# A helical minibinder against the strands of NATD1

A phenylalanine stood out among the mostly polar and charged side chains at this site on the target, protein NATD1 from Tylenchina. All structures and binding effects described here were predicted by computation, and none was measured experimentally.

Target sequence: MASRTVEHNIKNLFFFIRLADKNQAILEYKKLPNQILELYHTEVPKEFGGKGIAKDLVKGAFRYCIDNNYKIYPTCSYVQKYSKDLATEEEKKIVVNDLK

Starting sequence of the 88-residue binder: SIEEEIEKTIKEMIAEAEKLEPIESEHLAAIFGRHLQIFQDGNAKMTYETFKKALKYIKKEYGKNNPKLKEIYKLGEKFLKLLKELLQ

Predicted complex (target, then binder):
């Protein structure tokens, strides 16, 4: 029974999914002014690539931001691609591509 | 033990980050805290690989010659050296 729960370490500013053999996939962010989270790094160990894990991480981050009234400033290439190609209409509404 | 020294070193980096201005402090303390977590979860290899990338990122973002970060950089290199020794 494999469950891919997106966990959120609020203190250390990252989302993660626990994987086999003590591995984890991570999505790192920093807080910017005006309720914006900059998502700047996504990492999935190579042996777990191609399984939708990064997509699950980003969906979890978007859900958190929507529910907590944050906007997302994507500076990591994967999150940028997600916001353009995969994001739902609800998710697209919270994307900021220019800090003003 | 080497594991104890690794944890001491990253905890020292967290303490140094807490001396910085609020924005840098929060961000760097978070970076170091997540690496402590990965290490305590038992994955020294992932800790090493991700911290190498994190240190490069910090130097690019905050300046490799930033005098406020000199001690953090010294501790970061020590942390990487200890992890490499553990992993051999």
């Amino acid at each position: 029974m494999a469950s891919r729960t997106v966990e959120h370490n609020i203190k250390n500013l990252f989302f993660f999914i626990r994987l086999a053999d003590k591995n984890q996939a991570i999505l790192e962010y920093k807080k910017l002014p005006n309720q914006i989270l900059e998502l700047y790094h996504t990492e999935v160990p190579k042996e777990f690539g191609g399984k939708g894990i990064a997509k699950d991480l980003v969906k979890g981050a978007f859900r958190y931001c929507i529910d907590n009234n944050y906007k997302i400033y994507p500076t990591c290439s994967y999150v940028q691609k997600y916001s353009k190609d995969l994001a739902t209409e609800e998710e697209k509404k919270i994307v900021v591509n220019d800090l003003k | 033990s080497i594991e104890e020294e690794i944890e001491k070193t990253i905890k020292e980096m967290i303490a140094e980050a807490e001396k910085l201005e609020p924005i840098e402090s929060e961000h760097l303390a978070a970076i170091f805290g997540r690496h402590l977590q990965i290490f305590q979860d038992g994955n020294a290899k992932m800790t090493y690989e991700t911290f190498k990338k994190a240190l490069k990122y910090i130097k690019k973002e905050y300046g490799k010659n930033n005098p406020k970060l000199k001690e953090i950089y010294k501790l970061g290199e020590k942390f990487l050296k200890l992890l490499k020794e553990l992993l051999q």

Each variant was made from the template, meaning the best design up to that point.

## The second helix and the target's asparagines

The first variant had isoleucine in place of Gln37, which hydrogen-bonded to the target's Asn9, and glutamine in place of Tyr62, which grazed the target's Lys30. It ranked higher and became the template. Ile37 only brushed the target and Gln62 made no lasting contact, but the binder's Met46 and Thr50 gained packing. The binder may have settled differently, though neither substitution could be credited alone.

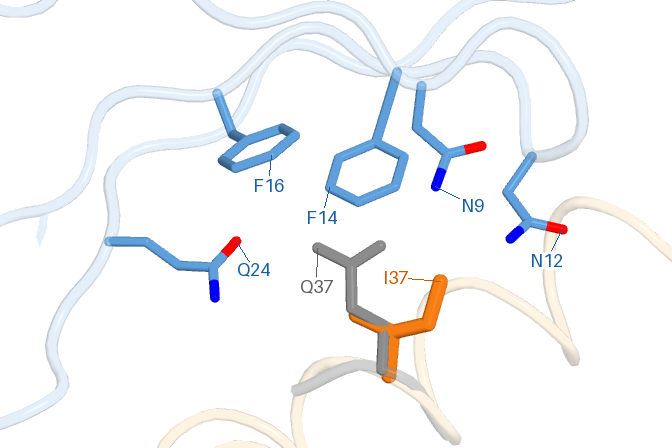
Isoleucine (orange) in place of Gln37 (gray), with target residues Asn9, Asn12, Phe14, Phe16 and Gln24 in blue. Each close-up shows one of several predicted models, with close polar atoms joined by dashes; the text goes by what most predictions agree on, which may be fewer bonds.

Glutamate in place of Ile37, which skimmed the target's Asn9 and Asn12, came with asparagine in place of Glu49, which had no stable partner. The pair was predicted to be neutral. Glu37 hydrogen-bonded to both target asparagines, perhaps merely replacing bonds to water.

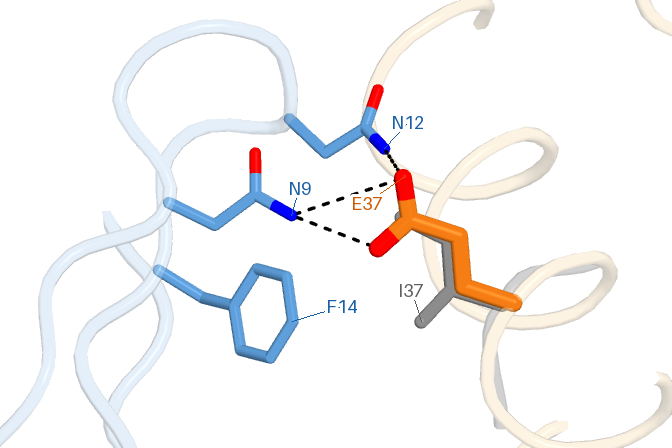
Glutamate in place of Ile37, near the target's Asn9, Asn12 and Phe14.

Next came glycine in place of Ala30, which rested against the target's Asn12 and Leu13, and threonine in place of Ile38, which grazed the target's Gln24 and Ile26. This variant ranked lower. Gly30 lost the packing and Thr38 no longer reached Ile26. A looser fit, or glycine's weak preference for helices, could have been responsible.

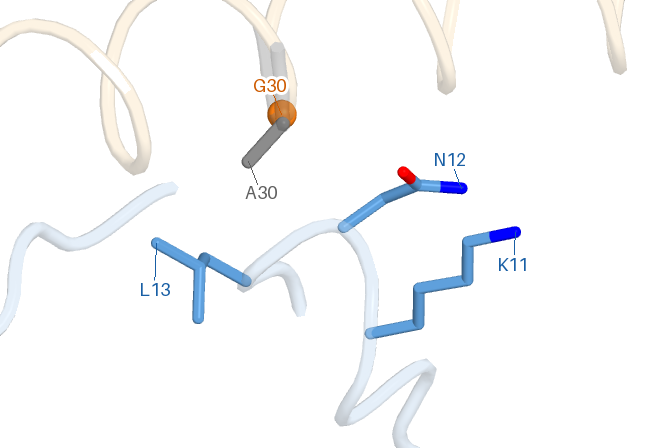
Glycine in place of Ala30, near the target's Lys11, Asn12 and Leu13.

Aspartate in place of Ile23, which had no persistent target contact, left the ranking essentially unchanged. Asp23 found no partner either, which probably explained the tolerance.

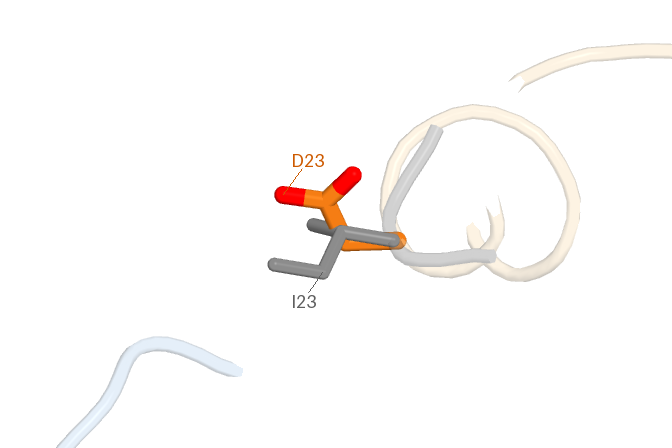
Aspartate in place of Ile23, with no target residue close enough to draw.

Glycine in place of Ala30 was then combined with glutamate in place of Ile37, changing two neighbours of the target's Asn12. The predicted effect was strongly negative. Glu37 again made its hydrogen bonds, and Gly30 again lost its packing. Glycine was the likelier cause, having appeared in both setbacks, but the contacts did not explain the larger drop.

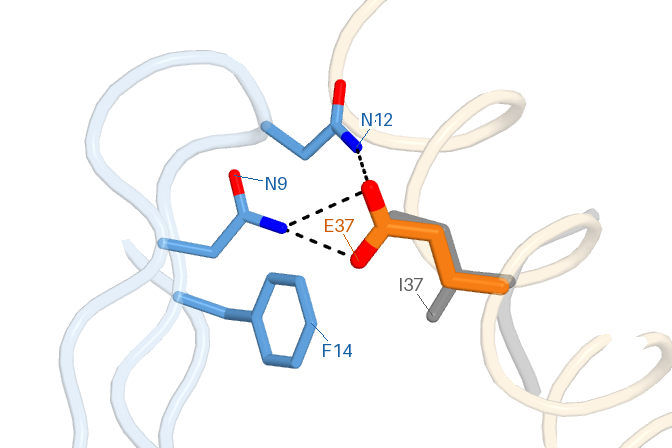
Glutamate in place of Ile37, beside the target's Asn9, Asn12 and Phe14.

## The charged edge and the neighbouring strands

Asparagine in place of Glu26, which formed a salt bridge with the target's Lys31, accompanied valine in place of Ile31, which brushed the target's Tyr40. Together they were expected to hurt. Val31 kept its light contact, while the bridge disappeared, as did packing by the binder's Thr50. The loss could not be assigned to either substitution.

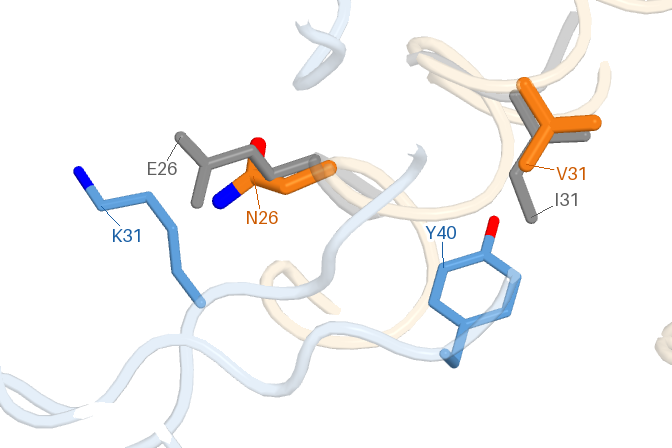
Asparagine in place of Glu26 and valine in place of Ile31, with the target's Lys31 and Tyr40.

Another variant carried glycine in place of the lightly engaged Ile38 and threonine in place of Glu61, the salt-bridge partner of the target's Lys30. It ranked about level with the template. Neither new residue held a contact, and the binder's Arg34 lost hydrogen bonds. New contacts from the binder's Ile23 and His27 to the target's Pro33 and Tyr40, respectively, may have compensated.

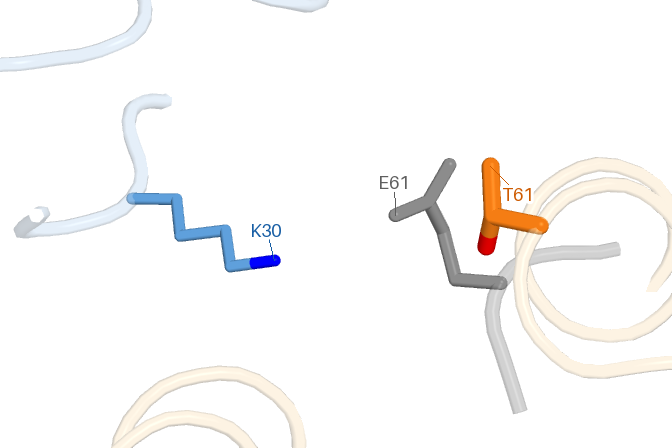
Threonine in place of Glu61, near the target's Lys30.

Glutamine in place of Glu26, the partner of the target's Lys31, was paired with arginine in place of Ile38, beside the target's Gln24 and Ile26. The predicted effect was neutral. Gln26 gave up its salt bridge, while Arg38 formed one with the target's Glu28. Either the changes cancelled or the original bridge contributed little.

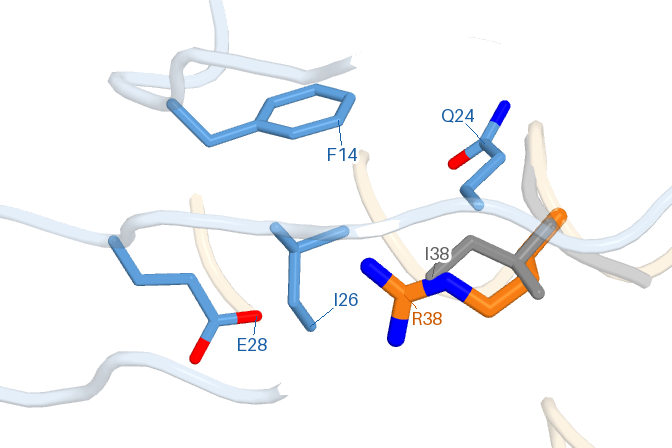
Arginine in place of Ile38, with the target's Phe14, Gln24, Ile26 and Glu28.

## The flanks of the site, from the third helix to the asparagines

Serine in place of Met46, which lay against the target's Gln24 and Ile26, was predicted to be strongly deleterious. Ser46 held no contact, and the binder's Arg34 lost hydrogen bonds. Those bonds had also vanished in a neutral variant, so losing methionine's long nonpolar side chain seemed the better explanation.

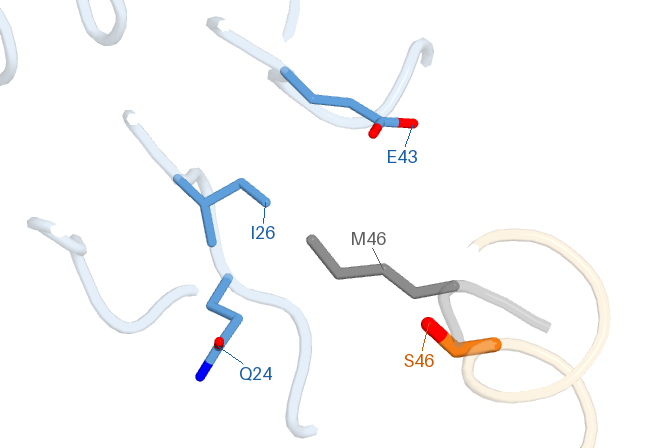
Serine in place of Met46, with the target's Gln24, Ile26 and Glu43.

Asparagine in place of Gly33 and aspartate in place of Ile37 altered two residues that lightly touched the target's Asn12. The variant ranked far lower. Asp37 hydrogen-bonded to Asn12, Asn33 only grazed it, and the binder's Arg34 again lost hydrogen bonds. Both new residues are poor helix formers, but the contacts left the cause unclear.

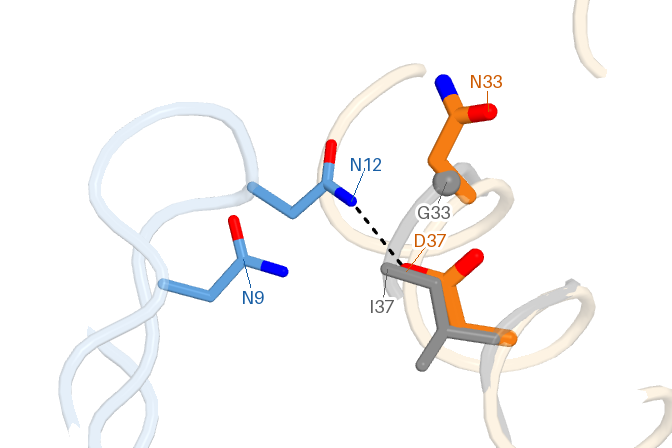
Aspartate in place of Ile37 and asparagine in place of Gly33, with the target's Asn9 and Asn12.

On the third helix, asparagine in place of the unengaged Glu49 came with leucine in place of Thr50, which leaned on the target's Glu43. The pair was expected to help and became the template. Asn49 stayed free, while Leu50 reached the target's Ile26 as well as Glu43. That hydrophobic contact was the plausible gain, although leucine was never introduced alone.

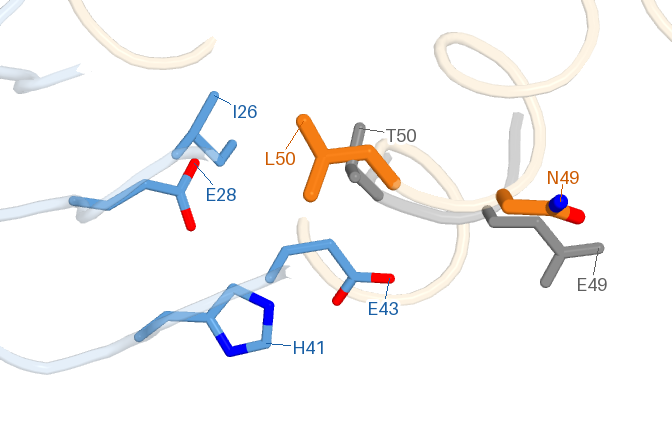
Leucine in place of Thr50 and asparagine in place of Glu49, with the target's Ile26, Glu28, His41 and Glu43.

## Across the sheet, from the target's Tyr40 to Phe14

Phenylalanine in place of His27, which lay along the target's Lys30, was tried with methionine in place of Ala29, which skimmed the target's Asn12. The predicted effect was negative. Phe27 packed against the target's Lys30 and Tyr40, and Met29 remained peripheral. The binder's Asp41 lost its salt bridge to the target's Arg18, possibly reflecting a shifted fit.

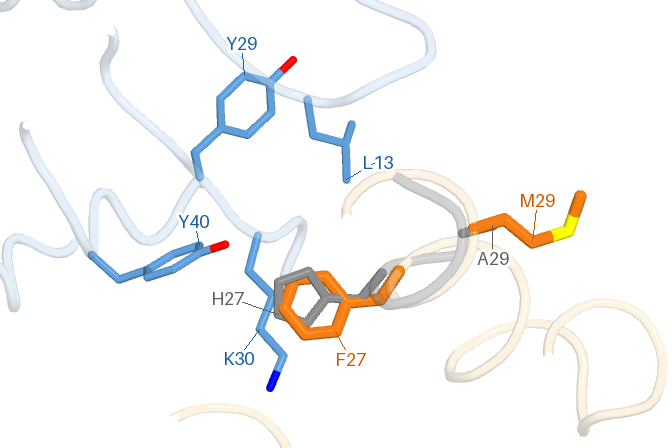
Phenylalanine in place of His27 and methionine in place of Ala29, with the target's Leu13, Tyr29, Lys30 and Tyr40.

The next substitution was isoleucine in place of Arg34. On the target, this arginine packed against Phe14 and Glu28, formed a salt bridge with Glu28, and hydrogen-bonded to Tyr40 and the backbone of Asn12 and Leu13. The variant ranked far lower. It could not be placed reliably on the target, presumably because a short nonpolar side chain could not sustain that network.

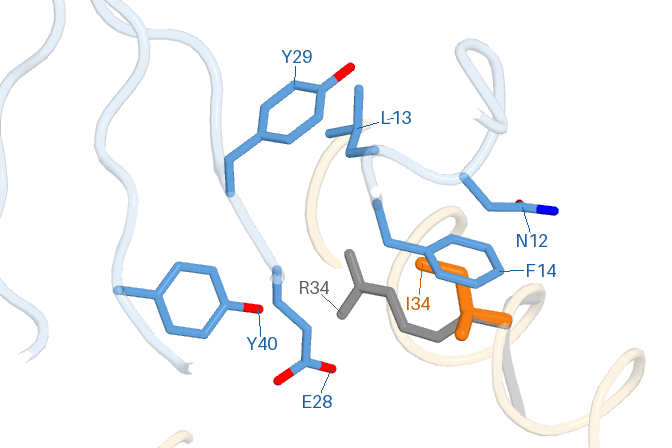
Isoleucine in place of Arg34, laid onto the template's pose, with the target's Asn12, Leu13, Phe14, Glu28, Tyr29 and Tyr40.

Phenylalanine in place of Arg34, within the same network, came with asparagine in place of Ala29, beside the target's Asn12. This was expected to hurt greatly. Asn29 made only slight contact, and Phe34 packed against the target's Phe14, Ile26 and Glu28. Aromatic bulk apparently could not replace arginine's charge and hydrogen bonds.

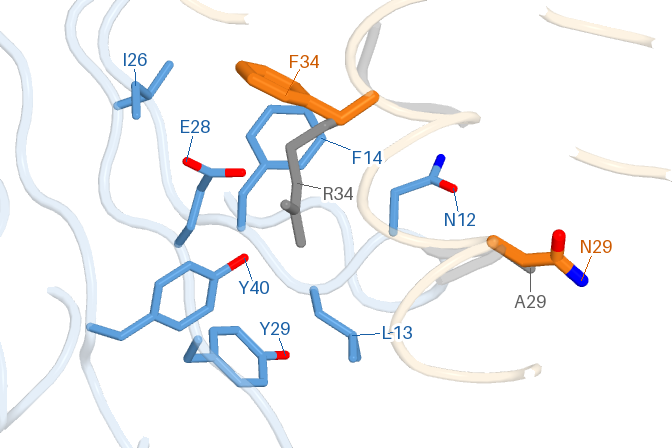
Phenylalanine in place of Arg34 and asparagine in place of Ala29, with target residues including Asn12, Phe14, Ile26 and Glu28.

Methionine in place of Leu50, which covered the target's Ile26 and Glu43, was predicted to be neutral. Met50 kept both contacts, suggesting that either nonpolar side chain had enough reach.

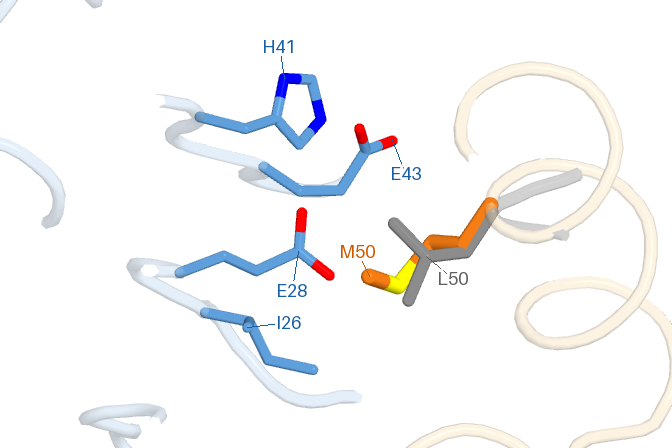
Methionine in place of Leu50, with the target's Ile26, Glu28, His41 and Glu43.

Tryptophan in place of Ile38, which by then only brushed the target's Gln24, was predicted to be beneficial and was carried forward. Trp38 lay against the target's Phe14 and Ile26 and hydrogen-bonded to Gln24, although the binder's Met46 lost its packing with Ile26. The indole probably suited this mixed patch by combining a broad nonpolar face with a hydrogen-bond donor.

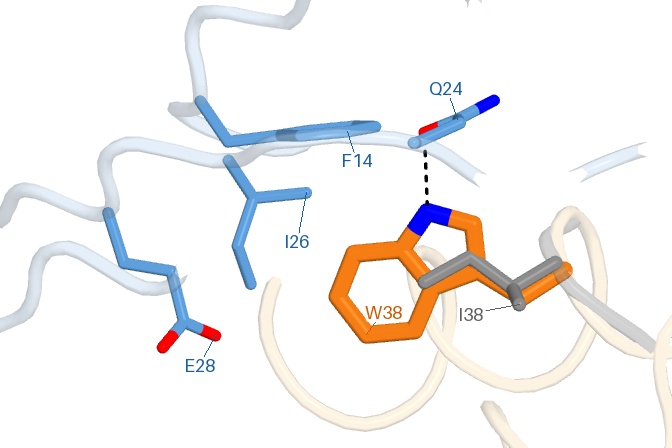
Tryptophan in place of Ile38, with the target's Phe14, Gln24, Ile26 and Glu28.

## The whole interface

This last variant was the best overall, carrying the new residues Ile37, Trp38, Asn49, Leu50 and Gln62. It ranked far higher than the start, and its interface was predicted with confidence.

Final sequence: SIEEEIEKTIKEMIAEAEKLEPIESEHLAAIFGRHLIWFQDGNAKMTYNLFKKALKYIKKEQGKNNPKLKEIYKLGEKFLKLLKELLQ

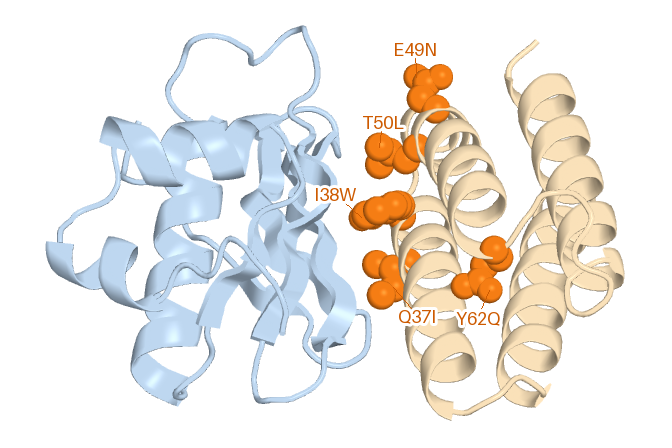
The final complex, with the target pale blue, the binder pale orange and side chains that differ from the start as orange spheres.

The predictions favored a binder built around arginine at position 34, engaging the target's Glu28, Tyr40 and nearby backbone. Around it, they favored substantial, largely nonpolar side chains: tryptophan at 38 over the target's Phe14 and Ile26, methionine at 46 against its Gln24, and leucine or methionine at 50 across its Ile26 and Glu43.

They argued against nonpolar replacements for the binder's Arg34 and against serine at 46. On the weaker evidence of paired substitutions, they also favored keeping the binder's His27, Ala30 and Gly33, and avoiding aspartate at 37. Extra hydrogen bonds from position 37 brought no evident gain, and the outer salt bridges from positions 26 and 61 could each be given up in variants that gained contacts elsewhere.